Mutating an antibody Fv against the RNA-binding domain of ribonuclease 3

The target was the double-stranded RNA-binding domain of ribonuclease 3 from Geobacter metallireducens. The site lay mainly on its N-terminal and C-terminal helices, with the edge of the sheet alongside. Every structure and binding outcome here was computed, and none was measured.

Target sequence: DFKTEFQEMVQTRFGTAPTYELIATDGPPHDRRFTVIAMVAGKRMGEGAGRSKKEAEQAAARQVLARFAA

Starting Fv: VH: EVQLVESGGALVQPGRSLRLSCAASGFRVGYAKMHWVRQAPGKGLEWVSGITRRTGVTGYADSVKGRFTISRDNAKNSLYLQVNSLRAEDTALYYCVKLTAKKDPGTPSPEYLEYWGQGTLVTVSS VL: DIVMTQFPLSLPVTPGEPASISCRSSQSLLLLNIQELLDWYLQKPGQSPQLLIYLASNRASGVPDRFSGSGSGTDFTLKISRVEAEDVGVYYCMQSLSPRTFGQGTRLEIK

Predicted complex (target, then binder):
């Protein structure tokens, strides 16, 4: 679970928890695409997209983990 | 004691592929964040790729993305870098690196490049 | 990617004299308004790199106290109060805010 690993990393490394901010919702009602950014202490760390907010958050967490390679 | 021994570097023609290996001892490779860092002859250091300890999420420098693949084999306690479609600019000494954090779990700290192998040389020439 | 620029690229020094190496990043390396994500490494001749300074100013274990780091935001400095022969090598700064990138290196030589 990428969100869980990211949260554990942020807590261990920075003493805080990540947050997620929805920045876009696109597409027709039956095929919505959500875009979120992952935030740590007010800093944008990465972003992700998915067919639900939860899926977008998992993608964002994965992207941050990959970015630091993390 | 931590040791990292790279192998698999060779002289090859452009467009060819190699598999670089890193045999680890003194720790379990699956419990550590591991990187590949390269250094072209007479040049500086360049981060190439990394893999996380838990989920095995991989990351790559833009210069190698799509051509290189990092992986590990916990049974053999080894890290690998598959290097495909090699170019002249990939010529370098490739280091295997184990990362660690400096502080206790409750005290935040970034991870740093603590243990380095001796490197394996890849030369790409016509 | 964050670009790291070191100055000078070549630094000849007389043993016993101080040395100073500058590192500039293309973006602020400050995280949480408290952590500067800048480390310094030394690569001695024929050796793999070794950590000297982490989080801009903290000496790694076993690093002599003649080494010190300072700076914030985009401008960082590594100082050696009294250079010794064993300090010869190439010094690299590295940022860890995004995918890691190194400066070009500063070659310290005895003159």
């Amino acid at each position: 679970d990428f969100k869980t690993e990211f949260q554990e990393m942020v807590q261990t490394r920075f003493g805080t928890a990540p947050t997620y901010e929805l920045i876009a919702t696109d597409g027709p009602p039956h095929d919505r695409r959500f875009t979120v950014i992952a935030m740590v202490a007010g800093k944008r760390m990465g972003e992700g997209a998915g067919r639900s907010k939860k899926e977008a958050e998992q993608a964002a967490a994965r992207q941050v983990l990959a970015r630091f390679a993390a | 004691e931590v040791q990292l021994v790279e192998s698999g570097g060779a002289l090859v023609q452009p467009g060819r592929s190699l598999r670089l290996s890193c045999a680890a001892s003194g720790f379990r490779v699956g419990y550590a964040k591991m990187h590949w860092v390269r250094q072209a002859p007479g040049k500086g250091l360049e981060w190439v790729s990394g893999i996380t300890r838990r989920t095995g999420v991989t990351g790559y420098a833009d210069s190698v993305k799509g051509r290189f693949t990092i992986s590990r084999d916990n049974a053999k306690n080894s890290l690998y870098l598959q290097v495909n479609s090699l170019r002249a600019e990939d010529t370098a000494l490739y280091y295997c690196v184990k990362l660690t954090a400096k502080k206790d779990p409750g005290t935040p700290s970034p991870e740093y490049l603590e243990y380095w192998g001796q490197g394996t040389l890849v030369t790409v020439s016509s | 990617d964050i670009v790291m620029t070191q100055f000078p690229l070549s630094l000849p020094v007389t043993p016993g004299e101080p040395a100073s190496i500058s590192c500039r990043s293309s973006q602020s390396l400050l995280l949480l308004n408290i952590q500067e994500l800048l480390d310094w490494y030394l690569q001695k001749p024929g050796q793999s790199p070794q950590l000297l300074i982490y989080l801009a100013s903290n000496r790694a274990s076993g690093v002599p106290d003649r080494f010190s780091g300072s700076g914030s935001g985009t401008d960082f400095t590594l100082k050696i109060s009294r250079v010794e022969a064993e300090d010869v090598g190439v010094y690299y700064c590295m940022q860890s805010l995004s995918p890691r990138t190194f400066g070009q290196g500063t070659r310290l030589e005895i003159k």

Numbering runs sequentially along each chain. At the outset, heavy CDR-H2 lay against target Phe2, Glu5, Glu8 and the C-terminal helix, while CDR-H3 and light CDR-L1 met around target Phe14. Each step was built on the working design, the best so far, and compared with it.

The first step, heavy G30L, replaced a CDR-H1 glycine that had no consistent contact with the target. The variant was predicted to be an equally good binder. The leucine found no partner either, and the starting Fv remained the working design.

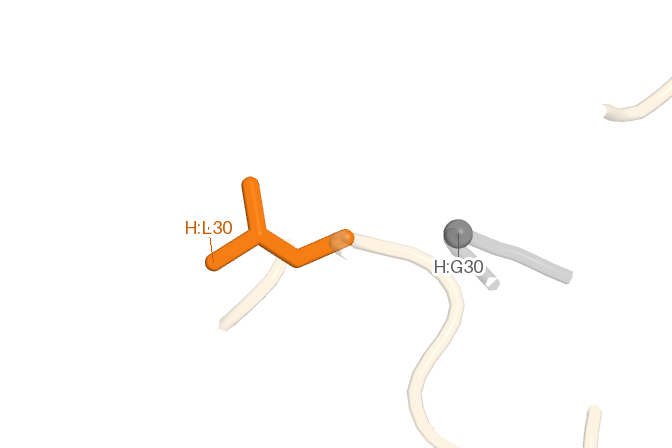
Heavy G30L, with no target residue near enough to draw; close-ups show old side chains in gray, new ones in orange and target residues in blue. Here and below, any dashes link polar atoms that lie close in one sampled model; the discussion ignores those that don't recur across predictions.

Heavy P108R changed a CDR-H3 proline resting on target Arg13 and Phe14. With it in place, the binder was predicted to match the working design. The complex could not be modelled reliably, leaving the arginine's contacts unknown, and the mutation was set aside.

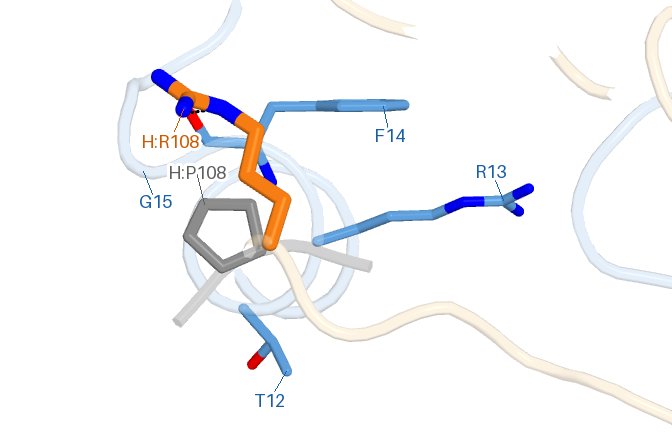
Heavy P108R beside target Thr12, Arg13, Phe14 and Gly15.

Heavy G50L enlarged a CDR-H2 glycine that just grazed target Ala69. In predicted binding, this made the Fv inferior, and the glycine stayed. No dependable pose emerged, though a leucine may simply be too bulky so near the target's C-terminal helix.

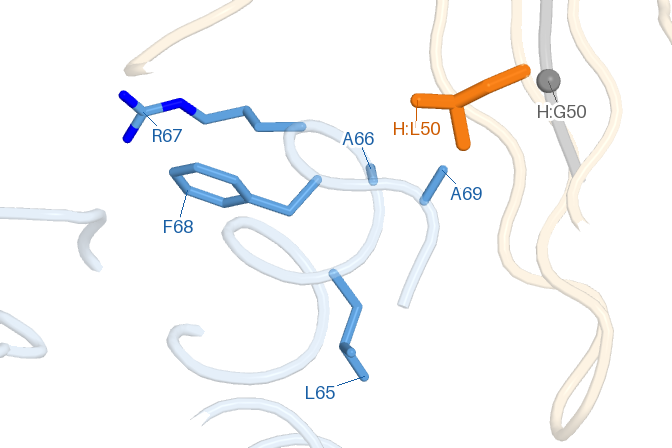
Heavy G50L with target residues Leu65 through Ala69.

Heavy K33Q replaced a CDR-H1 lysine lying against target Ala69. It greatly improved predicted binding and entered the working design. The glutamine hydrogen-bonded to the backbone of target Phe68. Heavy Thr52 now reached target Leu65, and light Leu31 and Leu32 reached Met45, though Leu32 left Ala41. A neutral amide plausibly suited the exposed backbone at this helix end better than a long, charged lysine.

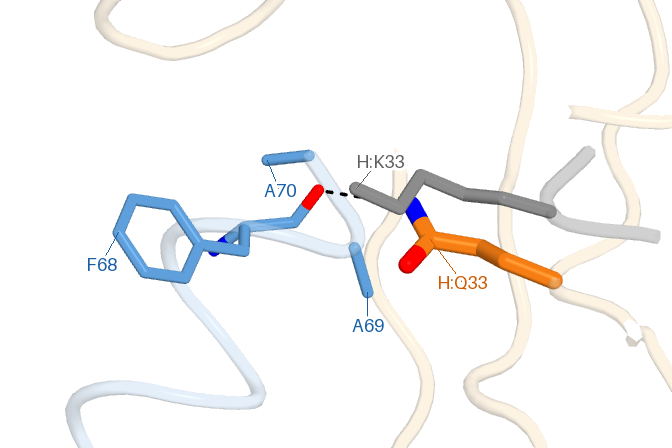
Heavy K33Q near target Phe68, Ala69 and Ala70.

Next came heavy G59I, at another glycine skimming target Ala69. In its presence, modelled binding appeared diminished, so it was dropped. The isoleucine packed against target Ala66, Ala69 and Ala70, but heavy Gln33 lost its backbone hydrogen bond, and heavy Thr52 lost target Glu5 and Leu65. The added bulk seems to have shifted the helix away from better interactions.

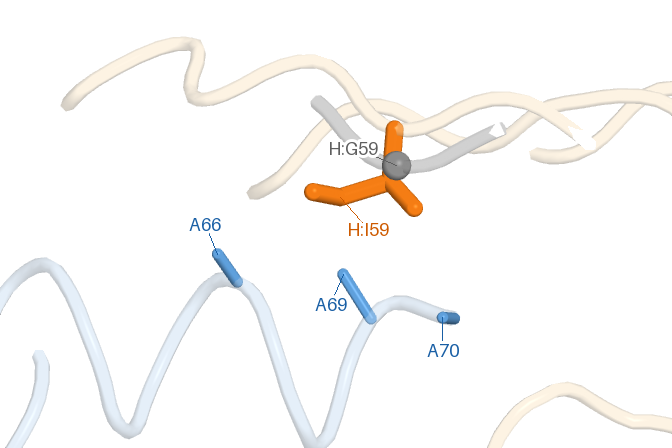
Heavy G59I with target Ala66, Ala69 and Ala70.

Heavy G50S returned to the glycine at the edge of target Ala69. The variant was predicted to bind as well as the working design and was not adopted. Serine lay against Ala69 and hydrogen-bonded to its backbone, while heavy Gln33 gave up its bond to target Phe68, perhaps an even trade. Together with the leucine result, this suggested room for only a small residue.

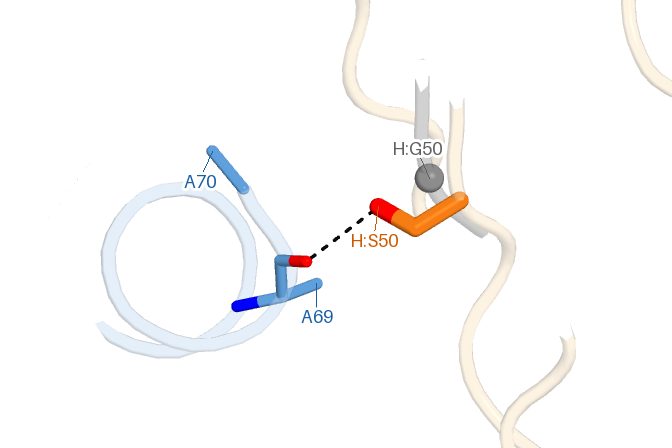
Heavy G50S beside target Ala69 and Ala70.

The following step combined heavy T55Y and light L97W. Heavy Thr55 had touched target Asp1, Phe2 and Glu5, bonding to Glu5 through both backbone and hydroxyl; light Leu97 had only brushed target Arg67. With both in place, the binder was predicted to underperform badly, and neither was kept. The tryptophan packed against Arg67 and the tyrosine bonded to the Asp1 backbone, but the threonine's bonds to Glu5 were gone. That loss was a plausible cause, although the two mutations were not separated.

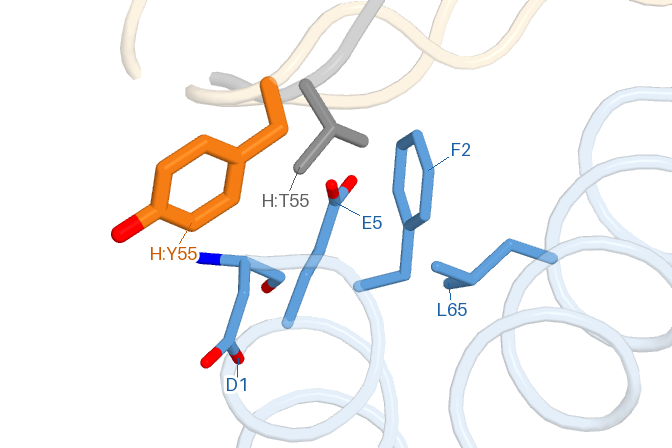
Heavy T55Y with target Asp1, Phe2, Glu5 and Leu65.

Heavy E111Y replaced a CDR-H3 glutamate that lay against target Arg13 and formed a salt bridge with it. In predicted binding, the variant was superior, and it became the working design. The tyrosine packed against Arg13, and light Ile34 gained target Phe14 as heavy Pro108 left it. An aromatic ring can offer arginine a broad surface and a cation–π interaction, which may have outweighed a salt bridge competing with water.

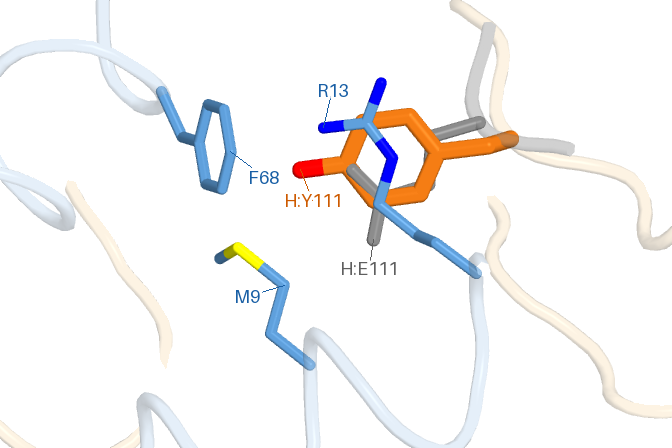
Heavy E111Y with target Met9, Arg13 and Phe68.

Light N33Y altered a CDR-L1 asparagine in marginal contact with target Lys43. It weakened predicted binding and was discarded. The ring did settle against Lys43, but light Leu32 lost target Met45 and light Ile34 lost Phe14. A peripheral contact had apparently come at the expense of the loop's hydrophobic packing.

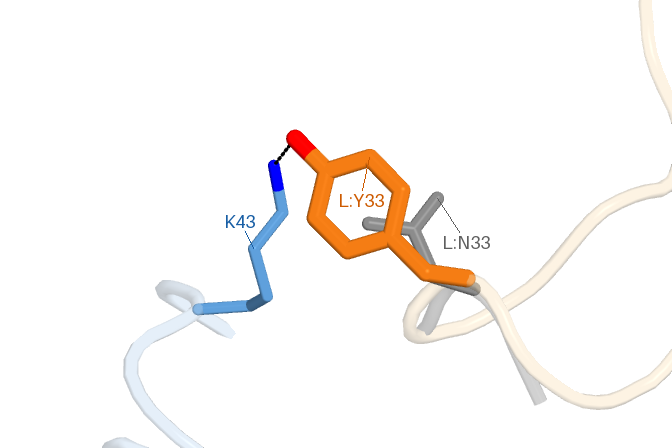
Light N33Y beside target Lys43.

Heavy T52I was then paired with heavy P108R. Thr52 had touched target Leu65, while Pro108 by now had no lasting contact. In their presence, modelled binding appeared enhanced, and both were carried forward. Ile52 packed against target Glu5, Met9, Leu65, Phe68 and Ala69, a largely nonpolar patch between the helices; Arg108 found no steady partner. Heavy Arg53 gained a salt bridge to target Glu5, and heavy Tyr111 a hydrogen bond to Arg13. The contacts made better hydrophobic filling an attractive explanation, but T52I was never tried alone, so the gain belongs to the pair.

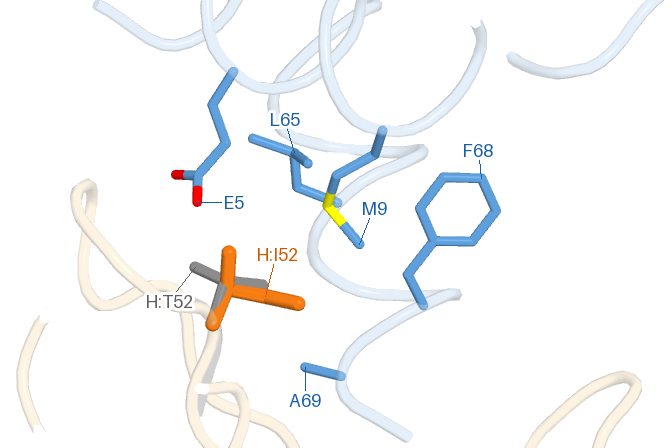
Heavy T52I among target Glu5, Met9, Leu65, Phe68 and Ala69.

Heavy T55I came with light L37E. The threonine had packed against target Phe2 and bonded to Glu5, and the leucine had lightly touched target Arg13. This variant was predicted to be much the weaker binder and was rejected. Light Glu37 formed a salt bridge with Arg13, but heavy Tyr111 lost its hold on that arginine. Heavy Ile55 kept the packing without the hydrogen bonds. Either disruption could have been responsible.

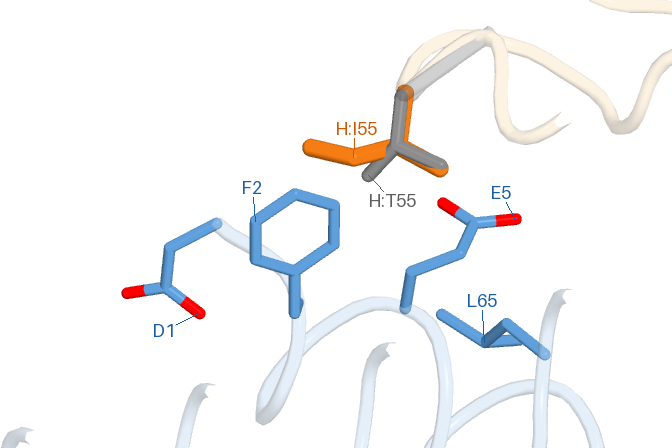
Heavy T55I with target Asp1, Phe2, Glu5 and Leu65.

Heavy T107G removed a CDR-H3 side chain with no regular target contact. With glycine there, the binder was predicted to underperform, so the threonine stayed. The glycine scarcely reached target Thr12, and heavy Tyr111 gained contact with Met9 but lost its hydrogen bond to Arg13. The contacts explain little directly; a more flexible loop is one possibility.

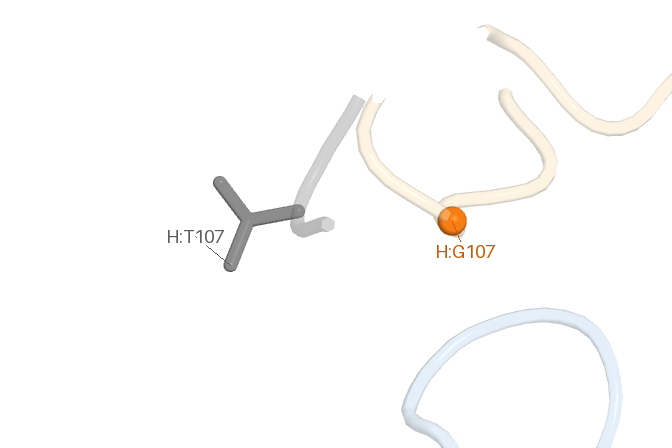
Heavy T107G, with the previous binder laid onto the new pose and no target residue close enough to draw.

Heavy R53S shortened the CDR-H2 arginine that made salt bridges with target Glu5 and Glu8. In predicted binding, it left the Fv far inferior and was not retained. Serine managed a hydrogen bond to Glu5, and heavy Tyr111 came away from target Arg13. This acidic face of the helix seemed to need the arginine's charge and reach.

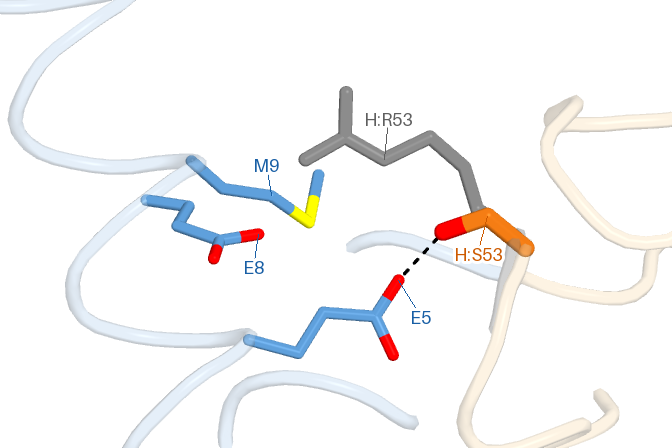
Heavy R53S near target Glu5, Glu8 and Met9.

Heavy T55I was tried again, now with light N33D, replacing the threonine bonded to target Glu5 and the asparagine grazing Lys43. The pair sharply weakened predicted binding and was dropped. Light Asp33 made a salt bridge with Lys43, but position 55 again lost its bonds to Glu5. Heavy Arg54 also lost its bridge to target Glu8, and heavy Tyr111 its bond to Arg13. Every variant lacking Thr55 had fared very poorly, which implicated its hydroxyl, though each carried a second mutation.

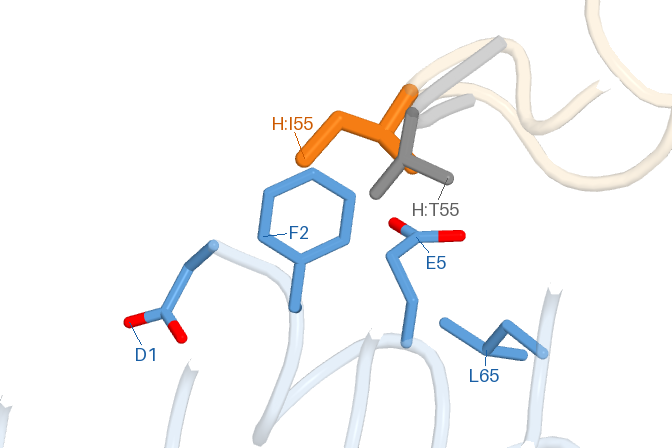
Heavy T55I, from the variant with light N33D, beside target Asp1, Phe2, Glu5 and Leu65.

Another step joined heavy R54K to light Q35F. Heavy Arg54 had bonded to target Glu5 through its backbone and formed a salt bridge with Glu8; light Gln35 had bonded to the target Arg13 backbone and packed against Phe14. Modelled binding appeared greatly diminished, and the working design stood. Lysine preserved the arginine's interactions. Phenylalanine kept the packing but could not make the hydrogen bond, and heavy Tyr111 lost its own bond to Arg13.

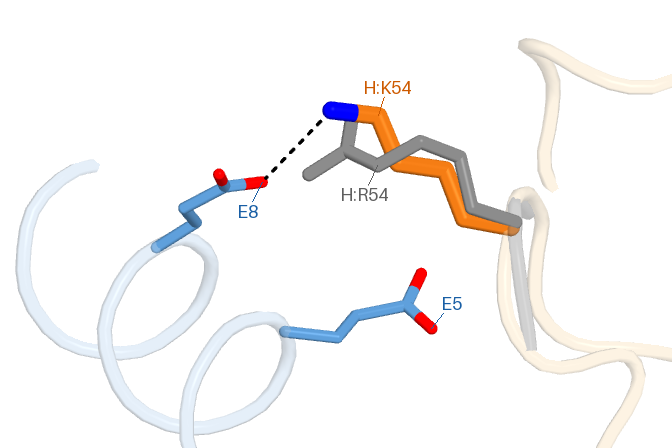
Heavy R54K with target Glu5 and Glu8.

Light Q35F was then made alone, at the same glutamine contacting target Arg13 and Phe14. It was predicted to be a far weaker binder and was also discarded. The ring still met Phe14, but the backbone bond vanished, heavy Tyr111 left Arg13, and light Ser98 lost its bond to the target Arg67 backbone. Q35F was thus enough for a large loss, probably because the amide helped position this region; the effect of R54K remained unknown.

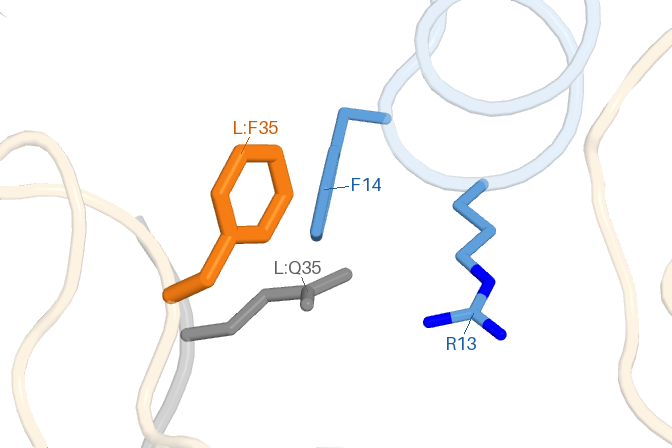
Light Q35F beside target Arg13 and Phe14.

Heavy I52E and V57D changed the isoleucine between the helices and the valine resting on target Phe2, Leu65 and Ala66. With both in place, the binder was predicted to fall far short of the working design, and neither was kept. No trustworthy pose was obtained. Burying carboxylates against nonpolar residues, close to target Glu5, would probably be costly, but their separate effects were untested.

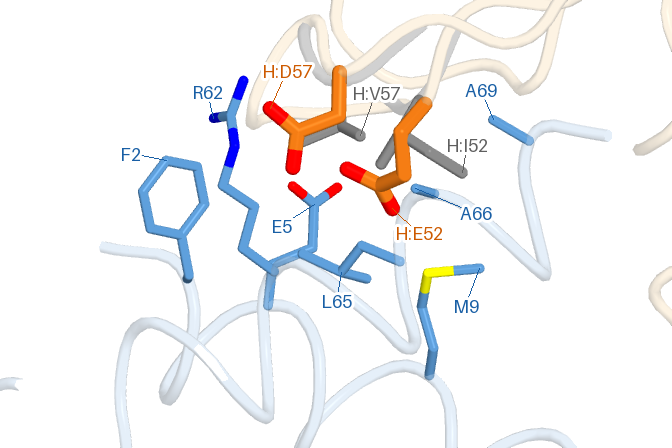
Heavy I52E and V57D laid onto the earlier design's pose, with target Phe2, Glu5, Met9, Arg62, Leu65, Ala66 and Ala69.

The best design overall carried heavy K33Q, T52I, P108R and E111Y, with the light chain unchanged. It was predicted to bind far better than the starting Fv, through a confidently modelled interface.

Final Fv: VH: EVQLVESGGALVQPGRSLRLSCAASGFRVGYAQMHWVRQAPGKGLEWVSGIIRRTGVTGYADSVKGRFTISRDNAKNSLYLQVNSLRAEDTALYYCVKLTAKKDPGTRSPYYLEYWGQGTLVTVSS VL: DIVMTQFPLSLPVTPGEPASISCRSSQSLLLLNIQELLDWYLQKPGQSPQLLIYLASNRASGVPDRFSGSGSGTDFTLKISRVEAEDVGVYYCMQSLSPRTFGQGTRLEIK

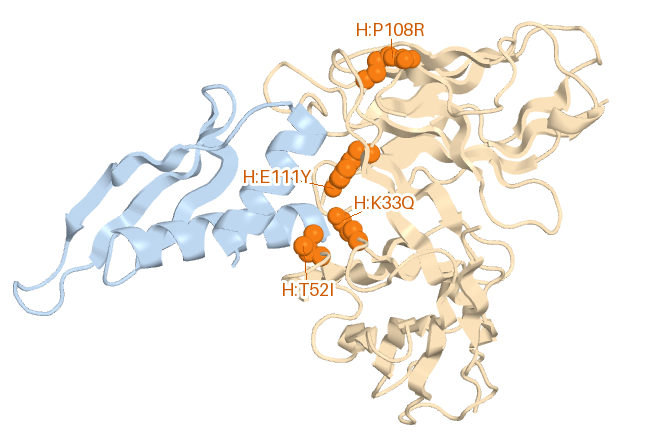
The whole final complex, with the target pale blue, the binder pale orange and side chains that differ from the start as orange spheres.

For this target, the predictions favor a hydrophobic center with well-placed polar groups around it. Heavy 52 and 57 appear to want aliphatic side chains against the patch around target Leu65, while light Leu31 and Leu32 cover target Phe14 and the neighboring sheet. The acidic face at target Glu5 and Glu8 suits arginine at heavy 53, supported by a basic residue at 54 and probably the threonine hydroxyl at 55. Glutamines at heavy 33 and light 35 are favored for bonding to the target backbone at Phe68 and Arg13, and tyrosine is preferred to glutamate at heavy 111, against the Arg13 side chain.

The predictions argue against bulk at heavy 50 and 59, aromatic rings at light 33 and 35, glycine at heavy 107, and acids in the hydrophobic center. They also discourage counting a new salt bridge or packing contact as a gain when it disturbs the interactions already holding target Glu5, Arg13 and Phe14.